The target is a HEPN domain-containing protein, with this sequence: MTELRREIKNWWEQGKNDLKKAKVLFNTQNFDGTAFYCQQAVEKSLKALILFKSKEKKIEGHSLVYLGKQAKMPDNFFPSLRKLSPQYFISRYPDVTEEIPYELYDDIVAKEFLDTAEKVILRIKKQLE

Its binding site is a stretch of helices and adjoining loops, with basic residues at one end, exposed aromatic and aliphatic side chains across the middle, and acidic residues at the other end.

The starting design is an 87-residue minibinder: SALQEAFELMEAMPPDAYDALYDAIGYMILARAGVEGLERPSNVPEDFDPKDLNSLLAVLEEIYKNGLISKDLYDRIAAAARKAFGQ

Folding the sequences together gives this model.
């Protein structure tokens, strides 16, 4: 296994693991954690896809809009990426907001993030096959 | 929340403007959270102070001056940023 192929696999497997974490957290009603790991699952899956397509690119950052452009994701996925992208910050740093963090997230919102992440990751998977 | 409102308004921005402001806001959030070893993102100006709202507003103003967003969008994002990071 080449170093590049190993790096692609590592990002992809980490993304799959993060999606699994998001589902566990959803099932235990930890909805802010759900949102965070949905974002992370997509971020790491996009990083795998960037390396798969580019071979030369260093991959950095947490913006799913930026990573989506680098991965050449279809335009119709960008509303989903914009929805998930801020969750990296908002779900992790509640004490910098003016509102109570667990009031920002409920099961309806968290389920929407899960469904969105699964849709995006399914598209990425098809491009890696 | 005011942060969530700011990010939602940013969805109307061109991608490069979105990315610049996203990284600047993230840098401020991390600085306020007291994250150790915090590094300035490469697309955030070298003189950016992540504890000073005026640094964020300067980034937003530059996006506006470059014609990348409307005056209305500029005003709305600035208001949300002041709510999120103001005193």
């Amino acid at each position: 296994m080449t170093e590049l192929r190993r790096e692609i696999k590592n990002w992809w497997e980490q993304g799959k693991n993060d999606l699994k974490k998001a589902k566990v957290l959803f099932n235990t009603q930890n909805f802010d954690g759900t949102a965070f790991y949905c974002q992370q699952a997509v971020e790491k899956s996009l990083k795998a896809l960037i390396l798969f397509k580019s071979k030369e690119k260093k991959i950095e950052g947490h913006s799913l809009v930026y990573l989506g452009k680098q991965a050449k994701m279809p335009d119709n996925f960008f509303p989903s990426l914009r929805k998930l992208s801020p969750q990296y910050f908002i779900s992790r740093y509640p004490d910098v907001t003016e509102e109570i963090p667990y009031e920002l997230y409920d099961d309806i919102v968290a389920k929407e993030f899960l469904d969105t992440a699964e849709k995006v990751i399914l598209r990425i998977k098809k491009q890696l096959e | 929340s005011a942060l969530q409102e700011a990010f939602e308004l940013m969805e109307a921005m061109p991608p490069d403007a979105y990315d610049a402001l996203y990284d600047a806001i993230g840098y401020m959030i991390l600085a306020r959270a007291g994250v150790e070893g915090l590094e300035r993102p490469s697309n955030v100006p070298e003189d950016f102070d992540p504890k000073d709202l005026n640094s964020l507003l300067a980034v937003l103003e530059e996006i506006y001056k470059n014609g990348l967003i409307s005056k209305d969008l500029y005003d709305r994002i600035a208001a949300a940023a002041r709510k999120a990071f103001g005193q």

The binder's second helix lies along the site, running from target Val65, Tyr66 and Lys69, past Ser63 and Ser85, to Phe89, Tyr93 and Val96. Its first helix covers target Arg82, Pro86, Ile90 and Thr97. All structures and outcomes described here come from computational predictions assessed at the interface, not from measurements.

Trial 1 applies Ala2Ile/Gly26Ile to the starting binder, which serves as the first working design. Ala2 has no consistent contact, and Gly26, in the second helix, grazes target Phe89. The variant is predicted to bind far worse and cannot be placed reliably on the target. A branched side chain at position 26 may occupy space that Phe89 needs.

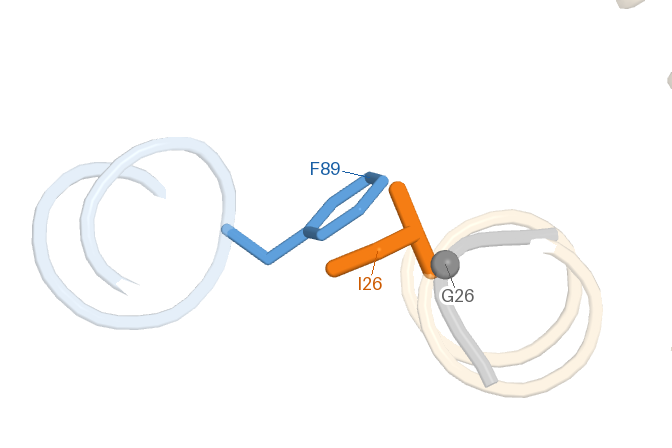
Gly26Ile is overlaid on the earlier pose beside target Phe89, with the old residue gray, the new one orange and the target blue. The close-ups each come from a single predicted structure, whose polar contacts are dashed; a bond that most other predictions lack is treated as absent in the text.

Trial 2, Tyr18Asn/Gly26Leu, changes the same glycine along with binder Tyr18, which rests against target Val65. Predicted affinity is much lower, and no dependable binding mode emerges. Crowding at position 26 is again plausible, though losing the aromatic ring at 18 could matter as much.

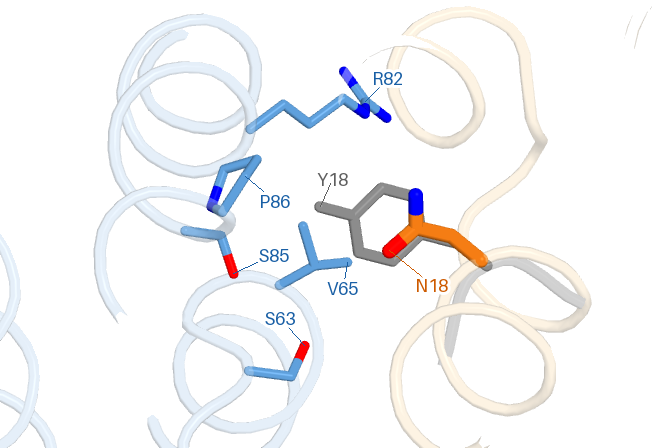
Tyr18Asn is superimposed on the earlier pose near target Val65, Arg82 and Ser85.

In trial 3, Tyr18Ala/Arg32Glu removes the ring next to target Val65 and reverses the charge of a residue that brushes target Val96. The pair is expected to reduce affinity greatly, leaving the bound position uncertain. Alanine probably covers too little surface, and glutamate may be unwelcome near the site's acidic end.

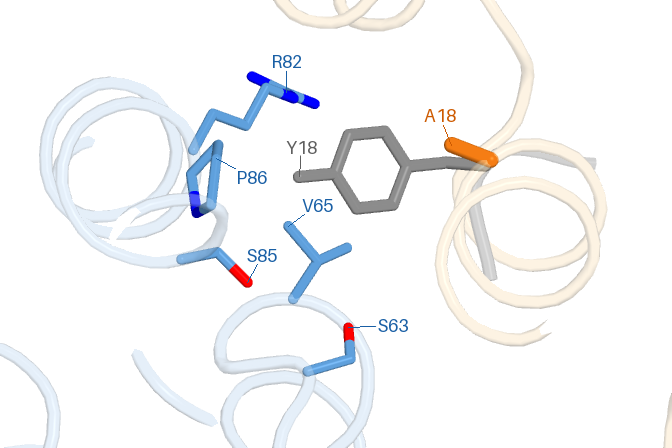
Tyr18Ala is laid onto the earlier pose, facing target Val65, Arg82 and Ser85.

Trial 4 is Asp19Ala/Tyr22His. Binder Asp19 hydrogen-bonds to target Ser63 and the Tyr66 backbone and forms a salt bridge with Lys69. Binder Tyr22 sits among target His62, Ser63, Ser85 and Phe89, bonding to the backbones of His62 and Ser85. The modelled interaction gets far weaker, with no trustworthy arrangement. Both substitutions disturb a central polar network, and histidine is probably too short to replace tyrosine there.

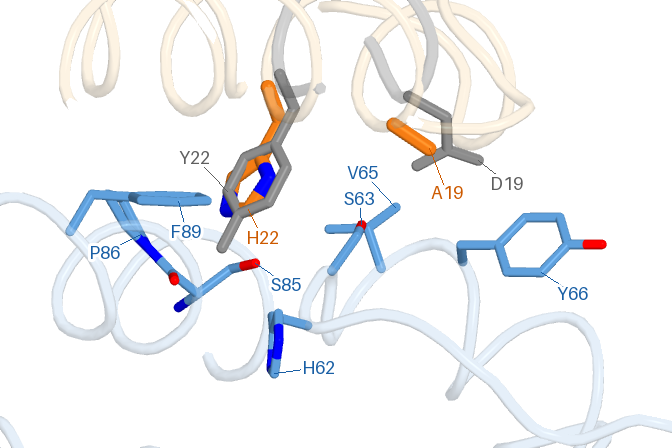
Asp19Ala and Tyr22His appear with target His62, Ser63, Tyr66, Ser85 and Phe89.

Trial 5, Ser1Asp/Ile29Met, alters the binder's first residue, which touches target Glu99, and an isoleucine nestled against target Phe89, Tyr93 and Val96. This is expected to hurt severely, and the new contacts cannot be read with confidence. Aspartate may repel Glu99, while flexible methionine may fit the hydrophobic patch less snugly.

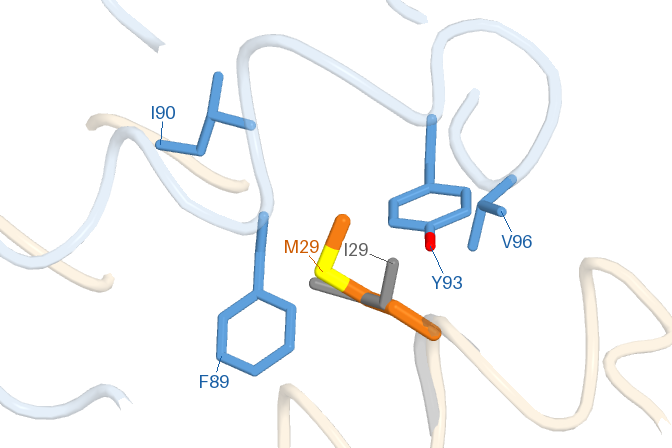
Ile29Met is shown against target Phe89, Ile90, Tyr93 and Val96.

Trial 6 makes Tyr18Ile/Val35Ile. The tyrosine contacts target Val65, and the valine, in a binder loop, just reaches target Tyr93. The variant is predicted to bind worse. The binder shifts, putting Ile18 against target Lys69 and Ile35 against target Tyr93. Its first helix gains contacts with target Arg82, but Asp16 loses its salt bridge to target Lys69 and Asp19 its bond to target Ser63. The ring at 18 may help hold the second helix in register.

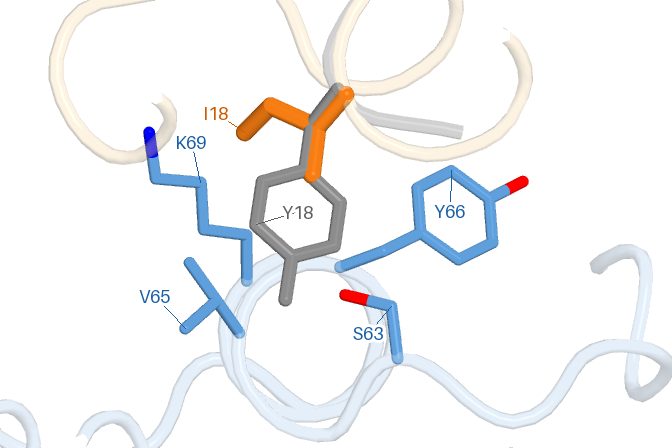
Tyr18Ile is shown near target Val65, Tyr66 and Lys69, with the old binder laid onto the new pose.

Trial 7, Pro15Asp/Leu30Gln, works near both ends of the second helix, where the proline meets target Lys69 and the leucine lies on target Phe89 and Tyr93. Predicted affinity is higher, and this becomes the working design. Asp15 touches target Val65 and Lys69 and forms a salt bridge with Arg82. Gln30 keeps both aromatic contacts and adds a hydrogen bond to target Tyr93. An acid plausibly suits both the basic patch and the start of a helix, although either substitution could supply the gain.

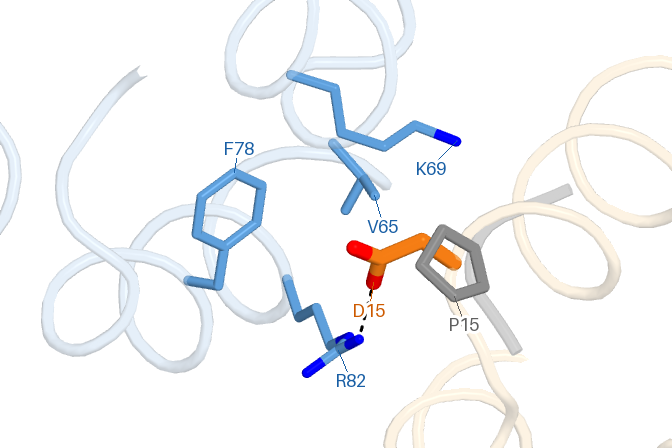
Pro15Asp is shown among target Val65, Lys69, Phe78 and Arg82.

In trial 8, Ile29Met/Gln30Met replaces neighbors that both lean on target Phe89 and Tyr93, the glutamine also bonding to Tyr93. The modelled interaction gets weaker. Both methionines still reach the rings, but the hydrogen bond is gone. That loss, or the cost of ordering flexible side chains, may explain why a more hydrophobic surface does not pay off.

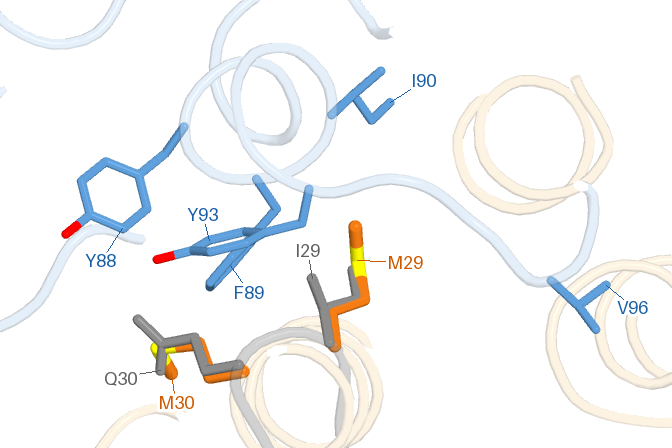
Ile29Met and Gln30Met face target Phe89, Tyr93 and their neighbors.

Trial 9, Asp15Glu/Tyr22Ile, lengthens the acid paired with target Arg82 and replaces the tyrosine bonded to the target's His62 and Ser85 backbones. It is expected to reduce affinity sharply, and the binder finds no convincing placement. Isoleucine has neither tyrosine's reach nor its hydroxyl, which seems the likelier cause, though the longer acid may contribute.

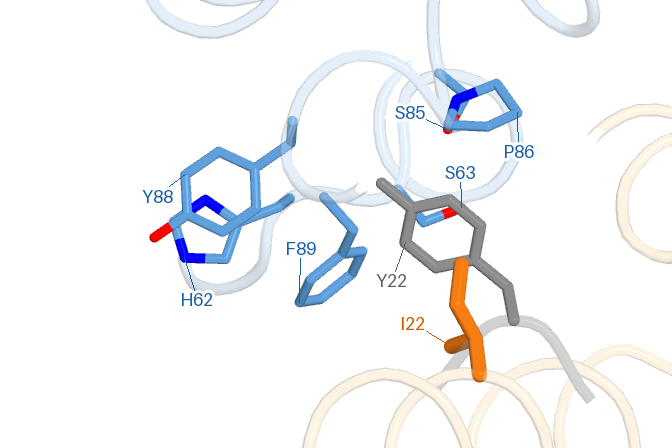
Tyr22Ile is shown with target His62, Ser63, Ser85 and Phe89.

Trial 10 is Glu11Asn/Tyr18Trp. The glutamate, in the first helix, touches target Arg82 and forms a salt bridge with target Lys83, while the tyrosine contacts target Val65. The pair is expected to enhance affinity and is carried forward. Trp18 spans target Val65, Arg82 and Ser85, and Asn11 bonds to target Arg82 through its own backbone. Binder Ala2 gains a backbone bond to target Glu99. The broader ring may fill this surface better, offsetting the lost links from binder Asp19 to target Lys69 and from binder Tyr22 to target His62.

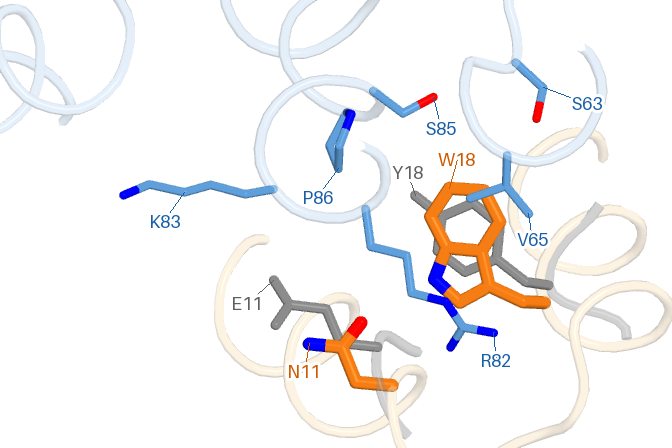
Glu11Asn and Tyr18Trp appear beside target Val65, Arg82, Lys83 and Ser85.

Trial 11, Phe7Tyr/Pro14Leu, changes a ring seated on target Pro86 and Ile90 and a loop proline at the edge of target Arg82. The variant is predicted to bind much worse, with no reliable docking geometry. The added hydroxyl may be poorly tolerated on a nonpolar patch, or removing proline may loosen the turn between the binder's helices.

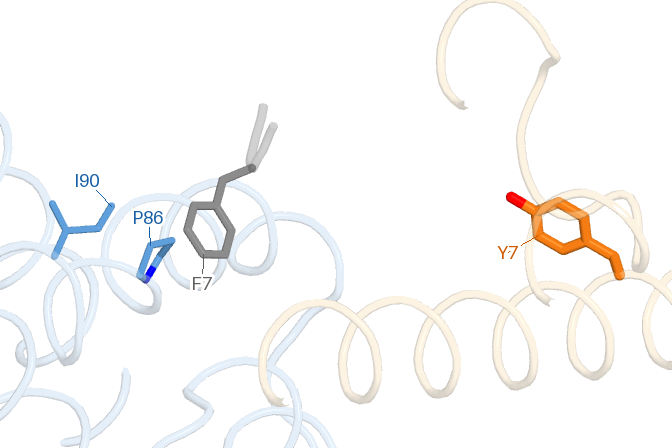
Phe7Tyr is overlaid on the earlier pose next to target Pro86 and Ile90.

Trial 12 makes Gln30Arg/Lys83Tyr. In the current model Gln30 rests on target Phe89 and Tyr93 without its hydrogen bond, and the binder's own Lys83, in the fourth helix, skims target Glu98. Predicted affinity is about the same, so neither substitution is kept. Arg30 covers the same rings, and Tyr83 stays peripheral. Position 30 seems to accept more than one long polar side chain.

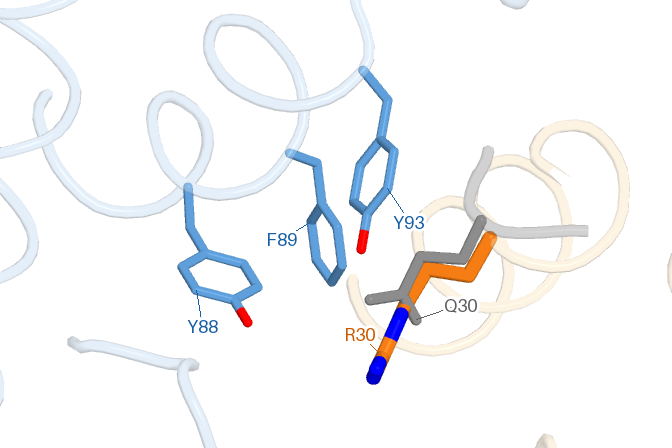
Gln30Arg is shown with target Tyr88, Phe89 and Tyr93.

In trial 13, Leu3Arg/Asp19Leu replaces a leucine touching target Ile90 and the aspartate bonded to target Ser63. The modelled interaction is essentially unchanged, and the working design stays. Arg3 forms a salt bridge with target Asp95 and bonds to the Tyr93 backbone, while Leu19 lies against target Val65 and Tyr66. These gains probably balance the loss of the Ser63 bond and of the binder's N-terminal contacts with target Glu99.

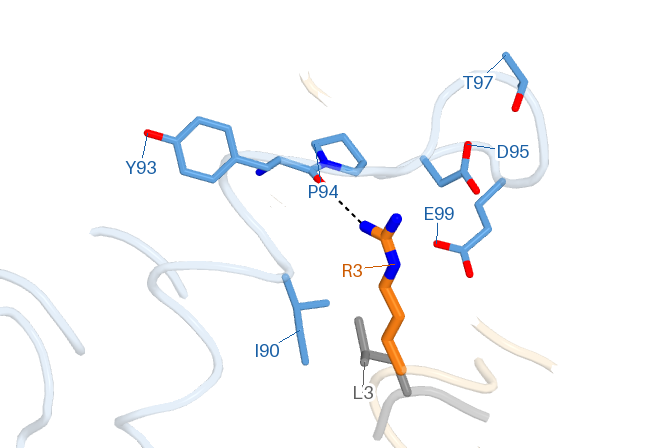
Leu3Arg is shown near target Ile90, Tyr93, Asp95 and Glu99.

Trial 14 is Ser1Lys/Phe7Met. The serine hydrogen-bonds to target Glu99, and the phenylalanine covers target Pro86 and Ile90. Predicted affinity is far lower. Lys1 bonds to target Glu99 through its backbone and forms no salt bridge, while Met7 keeps target Pro86 but loses Ile90. Together with trial 11, this suggests that the patch prefers a plain aromatic ring, although neither trial isolates position 7.

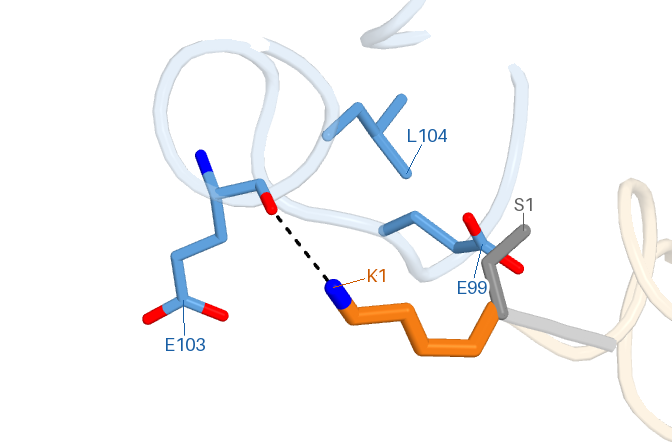
Ser1Lys appears alongside target Glu99, Glu103 and Leu104.

Trial 15, Trp18Ser/Tyr22Leu, removes rings from consecutive turns of the second helix. The tryptophan spans target Val65, Arg82 and Ser85, and the tyrosine meets target Ser63, Ser85 and Phe89. The change is expected to hurt greatly, and no credible complex results. The smaller side chains presumably leave the center of the interface underfilled.

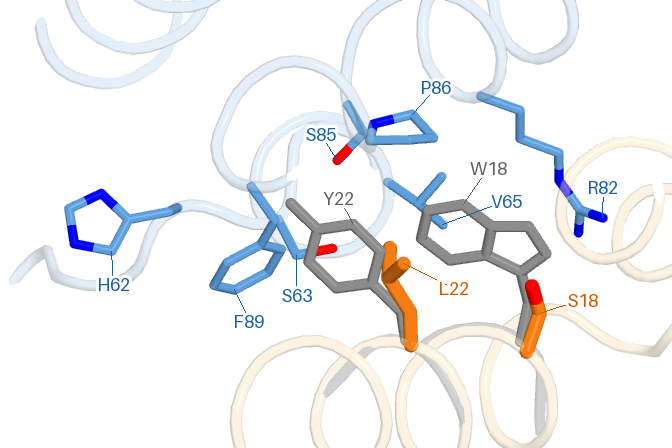
Trp18Ser and Tyr22Leu are superimposed on the earlier pose by target Val65, Arg82, Ser85 and Phe89.

Trial 16, Gln4His/Ile29Pro, involves a glutamine in faint contact with target Ile90 and Leu104 and the isoleucine on target Phe89, Tyr93 and Val96. The variant is predicted to bind far worse, and its placement is unresolved. Proline lacks a backbone amide hydrogen, so it probably distorts the second helix where it crosses the aromatic patch.

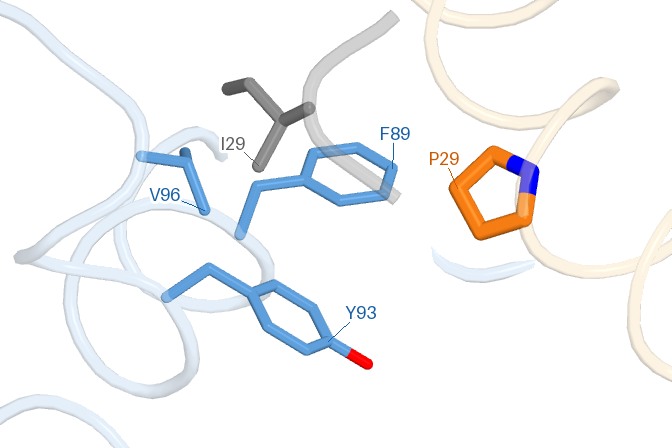
Ile29Pro is laid onto the earlier pose beside target Phe89, Tyr93 and Val96.

Trial 17, Gln4Arg/Asp19Asn, changes that same glutamine and the aspartate bonded to target Ser63. The modelled interaction gets stronger, and both substitutions join the working design. Arg4 lies against target Leu104 and bonds to its backbone. Asn19 keeps the bond to target Ser63, contacts Val65 and Tyr66, and bonds to the Tyr66 backbone. Binder Tyr22 regains its bond to target His62, while the N-terminus releases target Glu99. Arginine's reach may help, and a neutral amide may suit position 19 now that it no longer pairs with target Lys69.

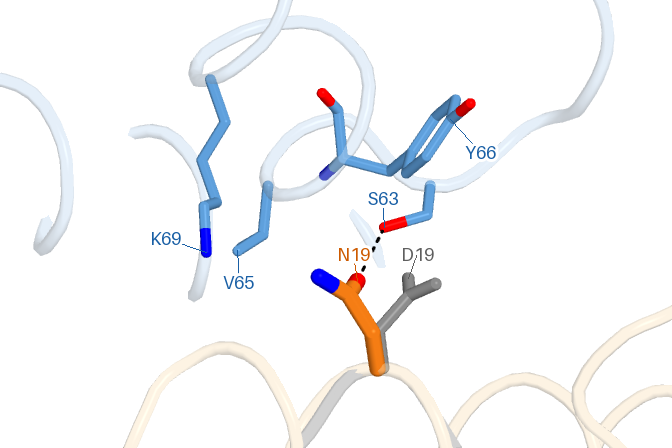
Asp19Asn is shown with target Ser63, Val65, Tyr66 and Lys69.

Trial 18, Trp18Tyr/Asn19Asp, restores the starting residues in place of the tryptophan on target Val65, Arg82 and Ser85 and the asparagine on target Ser63, Val65 and Tyr66. It is expected to reduce affinity. Tyr18 misses target Ser85, and Asp19 keeps the hydrogen bonds but loses target Val65. Less complete packing is therefore a likely cause.

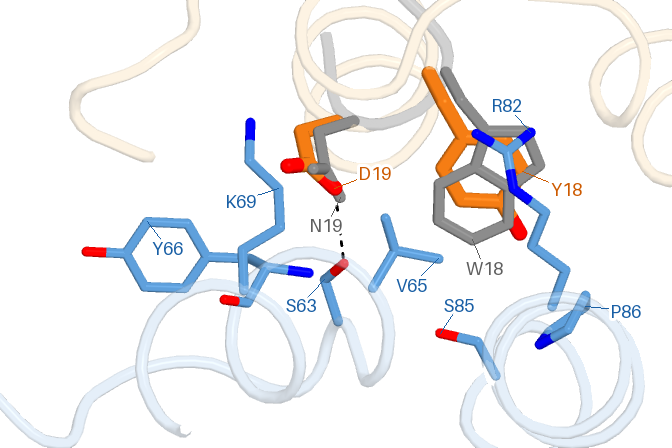
Trp18Tyr and Asn19Asp face target Ser63, Val65, Tyr66, Arg82 and Ser85.

Trial 19 makes Ile25Ala/Ala84Phe. Binder Ile25 has no lasting contact with the target, and Ala84, in the fourth helix, lightly meets target Thr97. Predicted affinity is lower. Phe84 reaches target Asp95, but binder Arg32 and Val35 lose target Val96 and Tyr93, respectively. The direct contacts do not explain this well; altered packing within the binder may displace the end of its second helix.

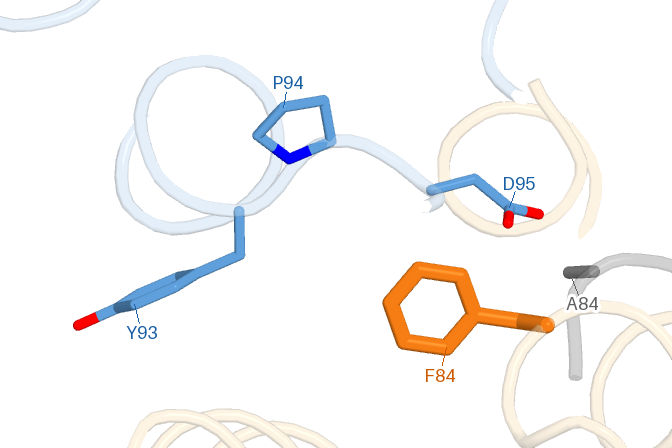
Ala84Phe is shown near target Tyr93, Pro94 and Asp95.

The best design overall comes from trial 17. It carries Gln4Arg/Glu11Asn/Pro15Asp/Tyr18Trp/Asp19Asn/Leu30Gln, has a confidently modelled interface, and is predicted to bind far better than the start.

Its sequence is: SALREAFELMNAMPDDAWNALYDAIGYMIQARAGVEGLERPSNVPEDFDPKDLNSLLAVLEEIYKNGLISKDLYDRIAAAARKAFGQ

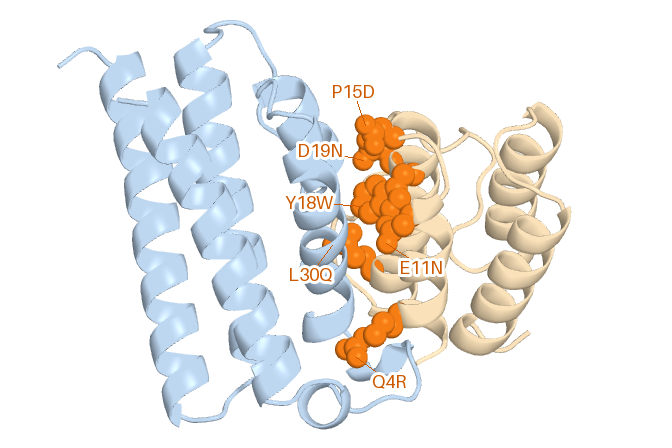
The whole final complex shows the target in pale blue and the binder in pale orange, with side chains that differ from the start as orange spheres.

For this target, the predictions favor a binder whose second helix carries the interface. At its center they favor tryptophan at 18, spread across target Val65, Arg82 and Ser85, and tyrosine at 22, bonded to the target's His62 and Ser85 backbones. Toward the basic end, they favor aspartate at 15 to pair with target Arg82 and asparagine at 19 to combine packing with bonds to target Ser63 and Tyr66. Over target Phe89 and Tyr93, they favor isoleucine at 29 and a long polar residue, glutamine or arginine, at 30. The first helix supports this with phenylalanine at 7 on target Pro86 and Ile90, arginine at 4 reaching target Leu104, and asparagine at 11 beside target Arg82.

The predictions disfavor shrinking the rings at binder positions 18 and 22, replacing Phe7, adding bulk at Gly26, and placing methionine or proline at 29. Charged residues at position 1 and repacking around Ile25 and Ala84 also accompany lower predicted affinity. Because every trial changes two residues at once, these preferences are inferences, best supported where several trials agree, as at positions 18, 22 and 29.